The target was small ribosomal subunit protein uS7c, a component of the chloroplast ribosome.

Target sequence: MSRRGTAKKKTAKYDPLCRSRLVNMLVNRMMKHGKKSLAYQIFYRAGIDIKQKTEKNPISVLRRAIIRVTPKVVVKTRRKKGKKGKTYKVPIEIKLPQGILLAIRWLLGASRKRSGTNMASQLSSELIDAASKKRGKAIRKKEETHRMAEASRTFAHFR

Starting minibinder, 64 residues: DRELRREVASFFRRAERPGASKAERRALLREGKELLRRAEAQDEDEDFFMAVYLKGRILAYESQ

Modelled complex:
């Protein structure tokens, strides 16, 4: 009859936070020179380090880190028509799929900027911080982006 | 799933041996991809993380 006990995966196919999708997006963004197998190996090693340090599942840590870093709004710079050298900032609401992509980009960028000898260790540290009460560099980027968006709404009102 | 973990371990031991024929490599690759489908279907995130490992190893194996 019904196999509803295993239907969790059917509802997850419409979920932008599906674990398969998140891992694929991370690996594709991490990949250099077409070396996808190396990107998977880096994430695997980072995941082992995450498990060792936190005793939590690396997929759960990744998901939480992405959720916390995902922005709801960003700013774009626009030029005023007919005004030489004049620009202004416009807040743009971000839909969840695009926000997740930004979060992954920020997490990887923050990881690359960490001190360390290898990418797996740097990625592990950034993901742990982003998923925990600590504020990693990617979380700070999200918060700054939200502050800039709020400020741009105020200034746009004066125009 | 303990049985899936054993099958994956057996697969890697066989896939890492040198000197496989072209036909043997194709058979191993098909087996590896089936194991990957099973790992990705697991309910538990821990068992799913095994799929990350498998994907990396399968891609490396294909490039040899």

The site was mostly helical. Target residues V23, Y40, F43, Y44, G47, P58 and I59 formed a largely hydrophobic surface, bordered by the polar R19, N57 and S60. The starting binder laid its third helix across this surface, from D45 to L59, while backbone groups just before that helix hydrogen-bonded to target R19. All structures and binding effects described here came from computation, not experiment. Each variant was built on the baseline, the best design up to that point, and compared with it.

E44D left predicted affinity about the same and was not kept. In the binder loop before the third helix, the glutamate had only grazed target R19, whereas the shorter aspartate made a backbone hydrogen bond to it. Binder E40 lost its own backbone bond to that arginine and the hydrophobic contacts shifted a little, so gains and losses may have cancelled.

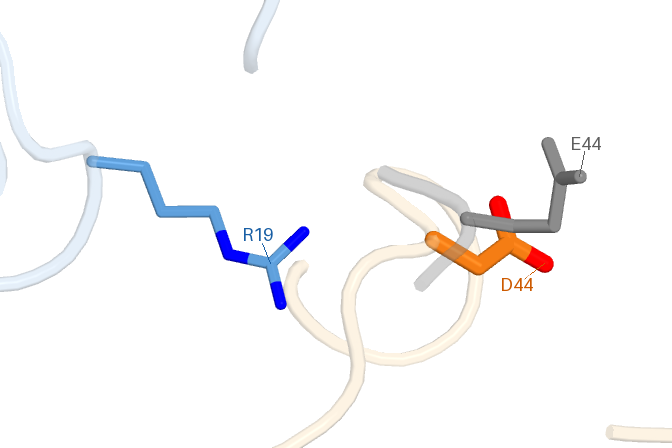
E44D beside target R19, with the old side chain in gray, the new one in orange and the target in blue. Dashes in these pictures mark polar contacts in a single prediction; the text follows the consensus of the predictions, so the two can differ.

V52A made the modelled interaction much weaker. From the middle of the binder's third helix, the valine had nestled against target V23, F43 and Y44. The alanine variant could not be placed reliably, so its contacts were unknown, but removing the valine's methyl branches probably left this hydrophobic patch underfilled.

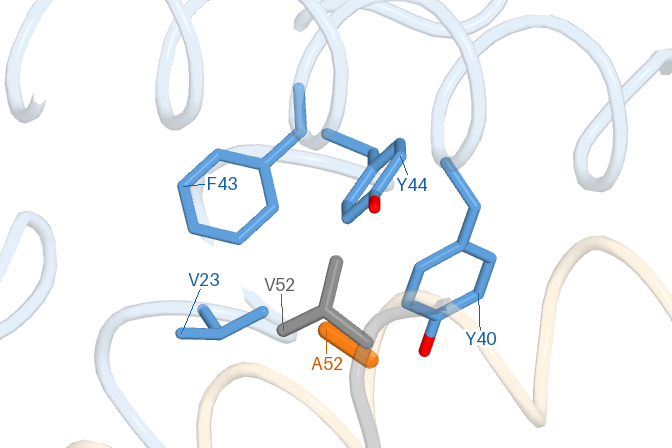
V52A with target V23, Y40, F43 and Y44.

With E46D, the prediction hardly moved, and the starting design remained the baseline. Near the beginning of the binder's third helix, either acid formed a salt bridge with target K51. Aspartate added a hydrogen bond to target N57, while binder V52 lost touch with target V23. Retaining the negative charge may explain why the shorter side chain was tolerated.

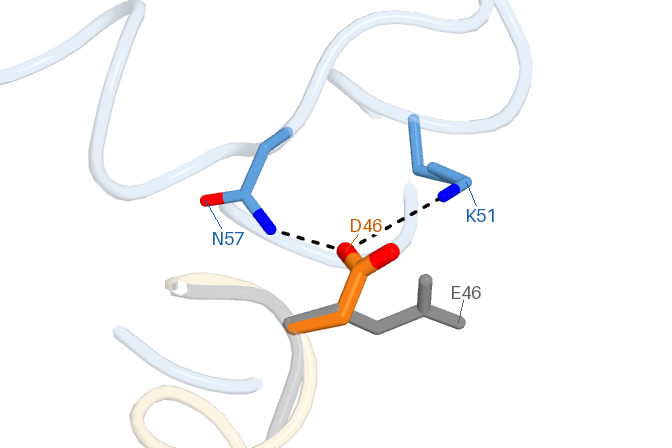
E46D near target K51 and N57.

F48A gave much higher predicted affinity and became the baseline. The phenylalanine, on the binder's third helix, had rested against target R19, S20 and I59, and alanine still reached R19 and I59. Nearby, binder D43 gained contact with target C18 and a hydrogen bond to the backbone of R19, and binder E40 met target S20. Binder E40 and Q42 gave up their backbone bonds to target R19, and binder D45 its hydrogen bond to target S60. The bulky ring may have been preventing the neighbouring loop from settling against the target.

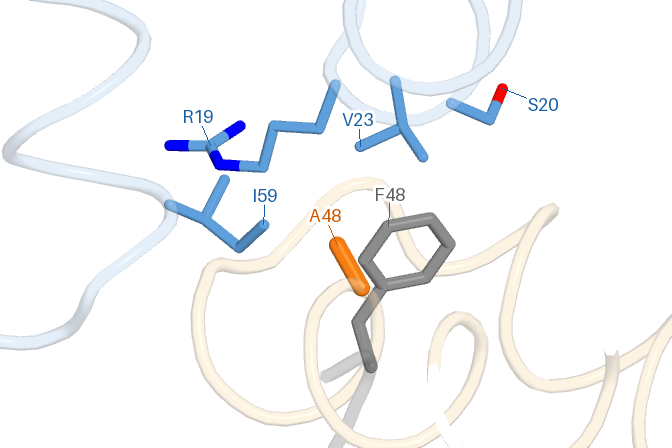
F48A among target R19, S20, V23 and I59.

E44D, now tested alongside binder A48, was predicted to be harmless but brought no gain and was set aside. Both glutamate and aspartate merely brushed target R19, consistent with a loop position that contributed little through its side chain.

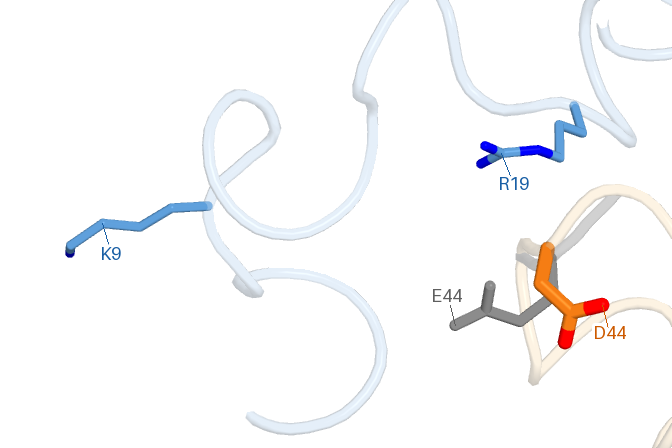
E44D with target K9 and R19.

Predicted affinity fell sharply with F49M. On the binder's third helix, the phenylalanine had spanned target Y44, G47, I48, P58 and I59, and no trustworthy arrangement emerged for its replacement. Methionine is also hydrophobic, but its flexible chain was probably a poor substitute for a flat ring lying over a glycine, where the lack of a side chain leaves room.

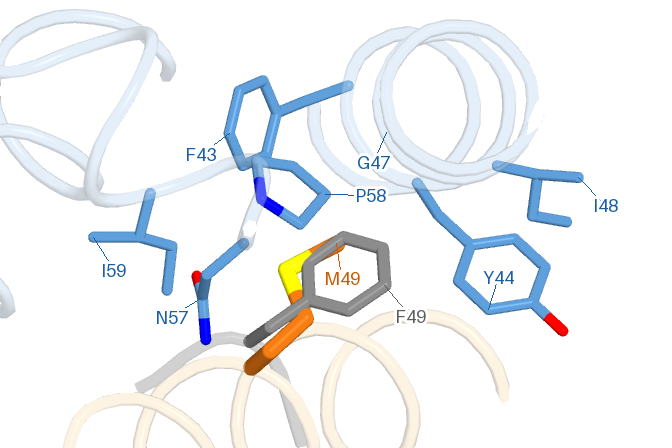
F49M amid target F43, Y44, G47, I48, N57, P58 and I59.

D45S was predicted to be very harmful. At the start of the binder's third helix, aspartate had formed a salt bridge with target R19 and lain against N57, I59 and S60. Serine hydrogen-bonded to target R19 and S60 and made a backbone bond to N57, but the salt bridge and the I59 contact disappeared, and binder A48 lost contact with R19. Neutral hydrogen bonds apparently could not replace a well-seated charge pair.

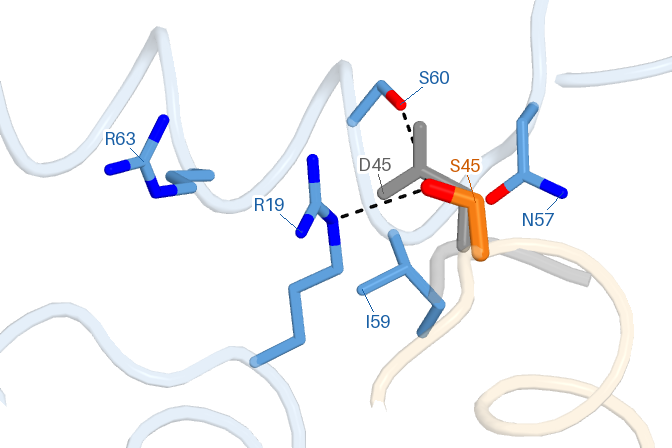
D45S with target R19, N57, I59, S60 and R63.

D45I, at the same position, also left the modelled interaction far weaker. The complex was too uncertain for its contacts to be read. Isoleucine cannot pair with the charge of target R19 as aspartate did, and its branched hydrocarbon probably suited the polar neighbourhood of target N57 and S60 poorly.

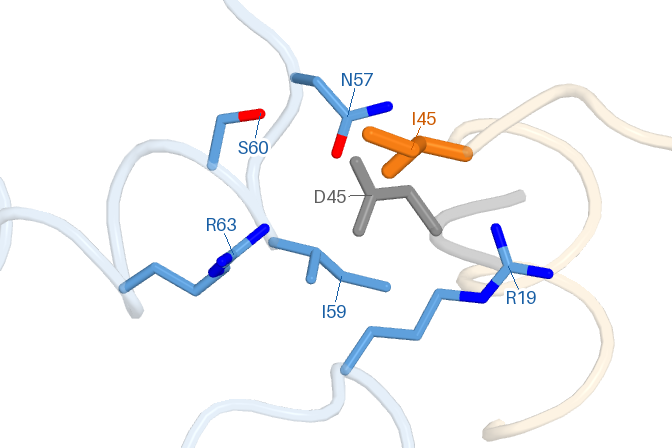
D45I alongside target R19, N57, I59, S60 and R63.

E46D, repeated on the baseline carrying F48A, made no appreciable difference to predicted affinity and was not adopted. Here the binder's glutamate had only skimmed target N57, and aspartate formed a hydrogen bond with it. A polar bond at the edge of an interface competes with water, which may be why this one earned so little.

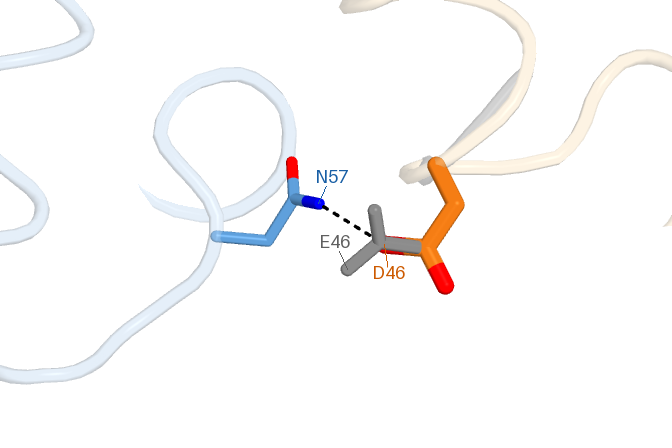
E46D next to target N57.

Y53E was predicted to be roughly neutral, so the baseline kept its tyrosine. That ring, on the binder's third helix, had leaned on target Y44. Glutamate maintained the contact and added a hydrogen bond to the same residue. Tolerance of so different a side chain suggested that this position did not depend on an aromatic ring.

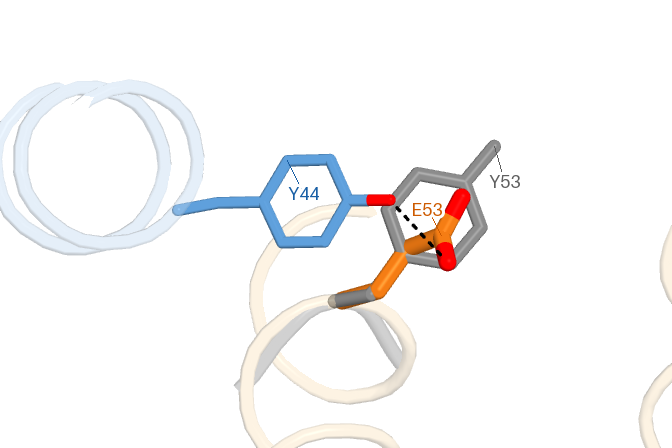
Y53E beside target Y44.

V52F lowered predicted affinity greatly. The binder's valine had fitted against target V23, F43 and Y44, whereas the phenylalanine variant had no dependable placement. Although aromatic neighbours can welcome another ring, the space between the helices was probably too tight for one.

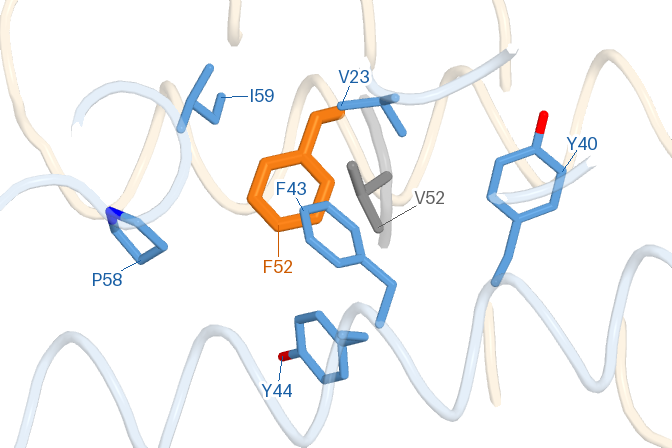
V52F among target V23, Y40, F43, Y44, P58 and I59.

The modelled interaction became much weaker with D43G. This aspartate in the binder's loop had held target R19 through a salt bridge and backbone hydrogen bonding, and had touched target A12 and C18. Glycine retained only a backbone bond to R19. Binder D45 also lost its packing against target I59 and S60, and binder E40 its contact with target S20. New polar links, from binder D45 to target S60 and binder E46 to target K51, did not compensate, nor did removing a negative charge near target D15. The loop had probably lost an anchor while becoming more flexible.

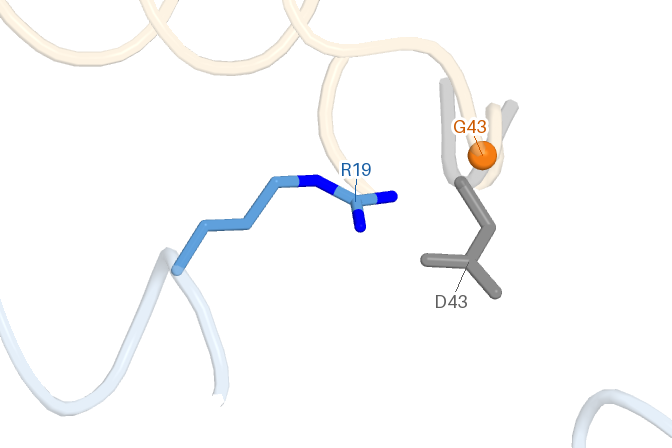
D43G at target R19, with the old binder laid onto the new pose.

V52W was predicted to be strongly harmful. Its binding geometry was unresolved, leaving nothing firm to compare with the valine's contacts at target V23, F43 and Y44. Tryptophan is larger still than phenylalanine, so crowding at this point on the binder helix was again a plausible cause.

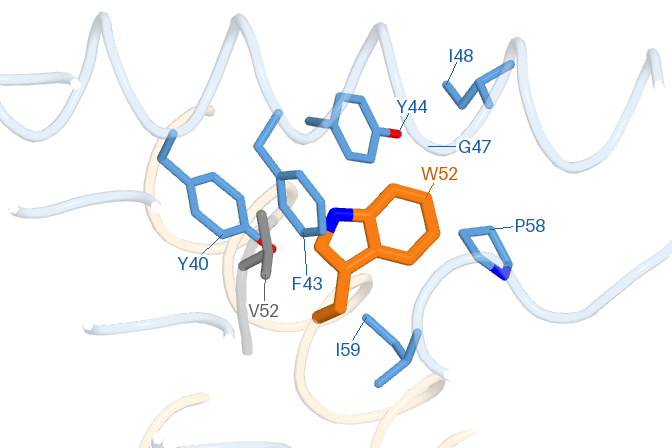
V52W with target Y40, F43, Y44, G47, I48, P58 and I59.

V52M likewise gave far lower predicted affinity, with no reliable model of the complex. Methionine can bend, yet it apparently could not reproduce the valine's fit against target V23, F43 and Y44. With smaller, longer and aromatic replacements all disfavored, this binder position seemed to need a particular compact shape as well as hydrophobicity.

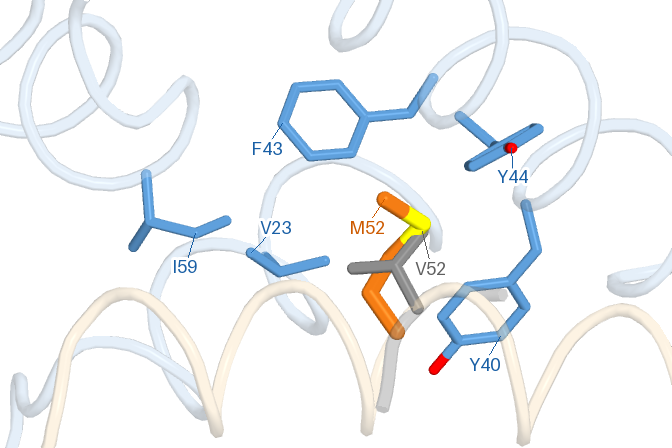
V52M near target V23, Y40, F43, Y44 and I59.

Q42W strengthened the modelled interaction and joined F48A in the baseline. The glutamine in the binder's loop had made only glancing contact with target K9, whereas tryptophan lay against R4 and K8 near the target's N-terminus. Binder D45 also gained packing against target R19, while binder E40 left target S20. A broad indole ring suits the long, positively charged side chains of arginine and lysine, and probably helped by extending the interface.

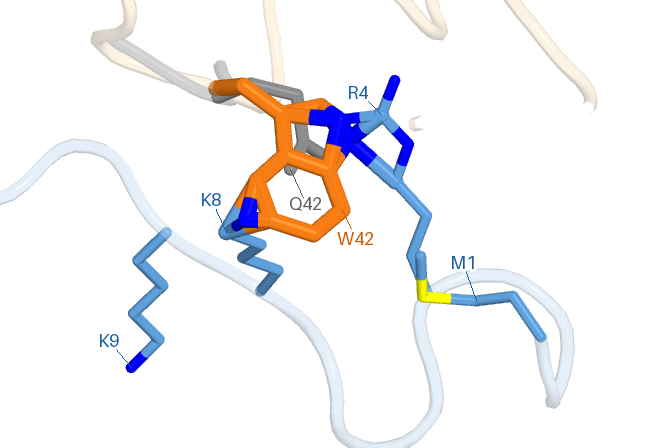
Q42W with target M1, R4, K8 and K9.

With D1R, predicted affinity dropped steeply. Neither residue at the binder's N-terminus made a lasting contact with the target. Elsewhere, binder W42 lost target K8, binder D43 moved away from target C18 and D15, and binder E46 gained a hydrogen bond to target N57. Adding positive charge against a basic target may have been unfavorable, but the contacts did not clearly explain so large an effect.

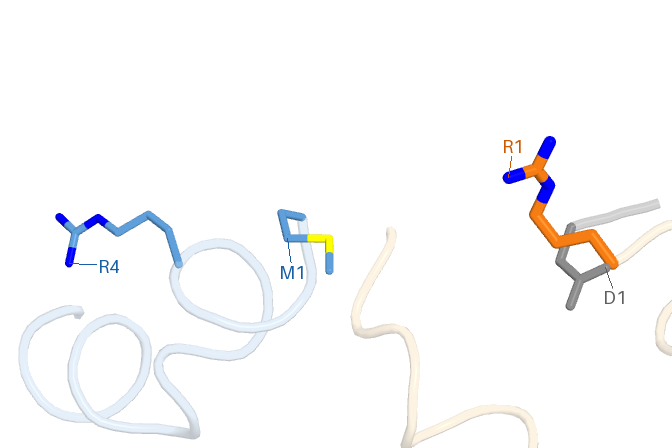
D1R shown with target M1 and R4.

F49V weakened the modelled interaction severely. The binder's phenylalanine had covered target Y44, G47, I48, P58 and I59, and the valine variant's position remained uncertain. Valine probably lacked the reach to span that surface, and, like methionine, it offered no flat aromatic face.

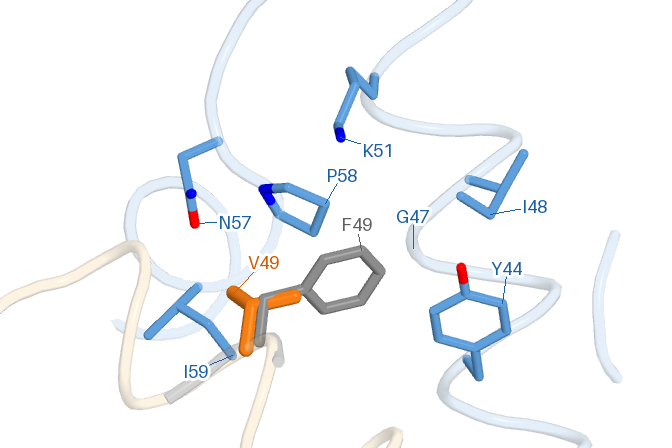
F49V laid onto the earlier design's pose, with target Y44, G47, I48, K51, N57, P58 and I59.

The best design overall was Q42W+F48A, with a confidently modelled interface and much higher predicted affinity than the start.

Final sequence: DRELRREVASFFRRAERPGASKAERRALLREGKELLRRAEAWDEDEDAFMAVYLKGRILAYESQ

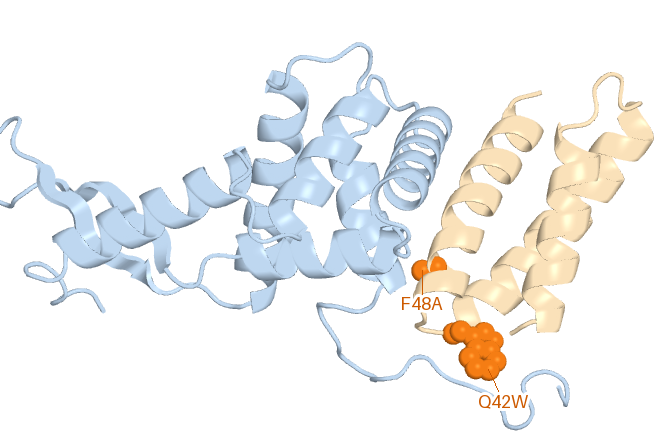
The whole final complex, with the target in pale blue, the binder in pale orange and the side chains of Q42W+F48A as orange spheres.

For this target, the predictions favored a helix with closely fitted hydrophobic side chains. Binder position 49 did best with phenylalanine over the surface around target G47 and P58, and position 52 with compact valine against target V23, F43 and Y44. At position 48, alanine was much preferred to phenylalanine. Farther along, binder K55, G56 and L59 met the stretch containing target K36, S37 and Y40, although no variant tested their importance.

Beside this core, the predictions favored aspartates at binder positions 43 and 45, both paired with target R19, and tryptophan at position 42 against target R4 and K8. Binder positions 44 and 46 accepted either acid, and position 53 accepted glutamate in place of tyrosine. The changes to avoid, by these predictions, were shrinking or enlarging binder V52, trading the ring of F49 for an aliphatic chain, restoring the bulky ring at position 48, removing either aspartate that held target R19, and reversing the charge of the binder's first residue.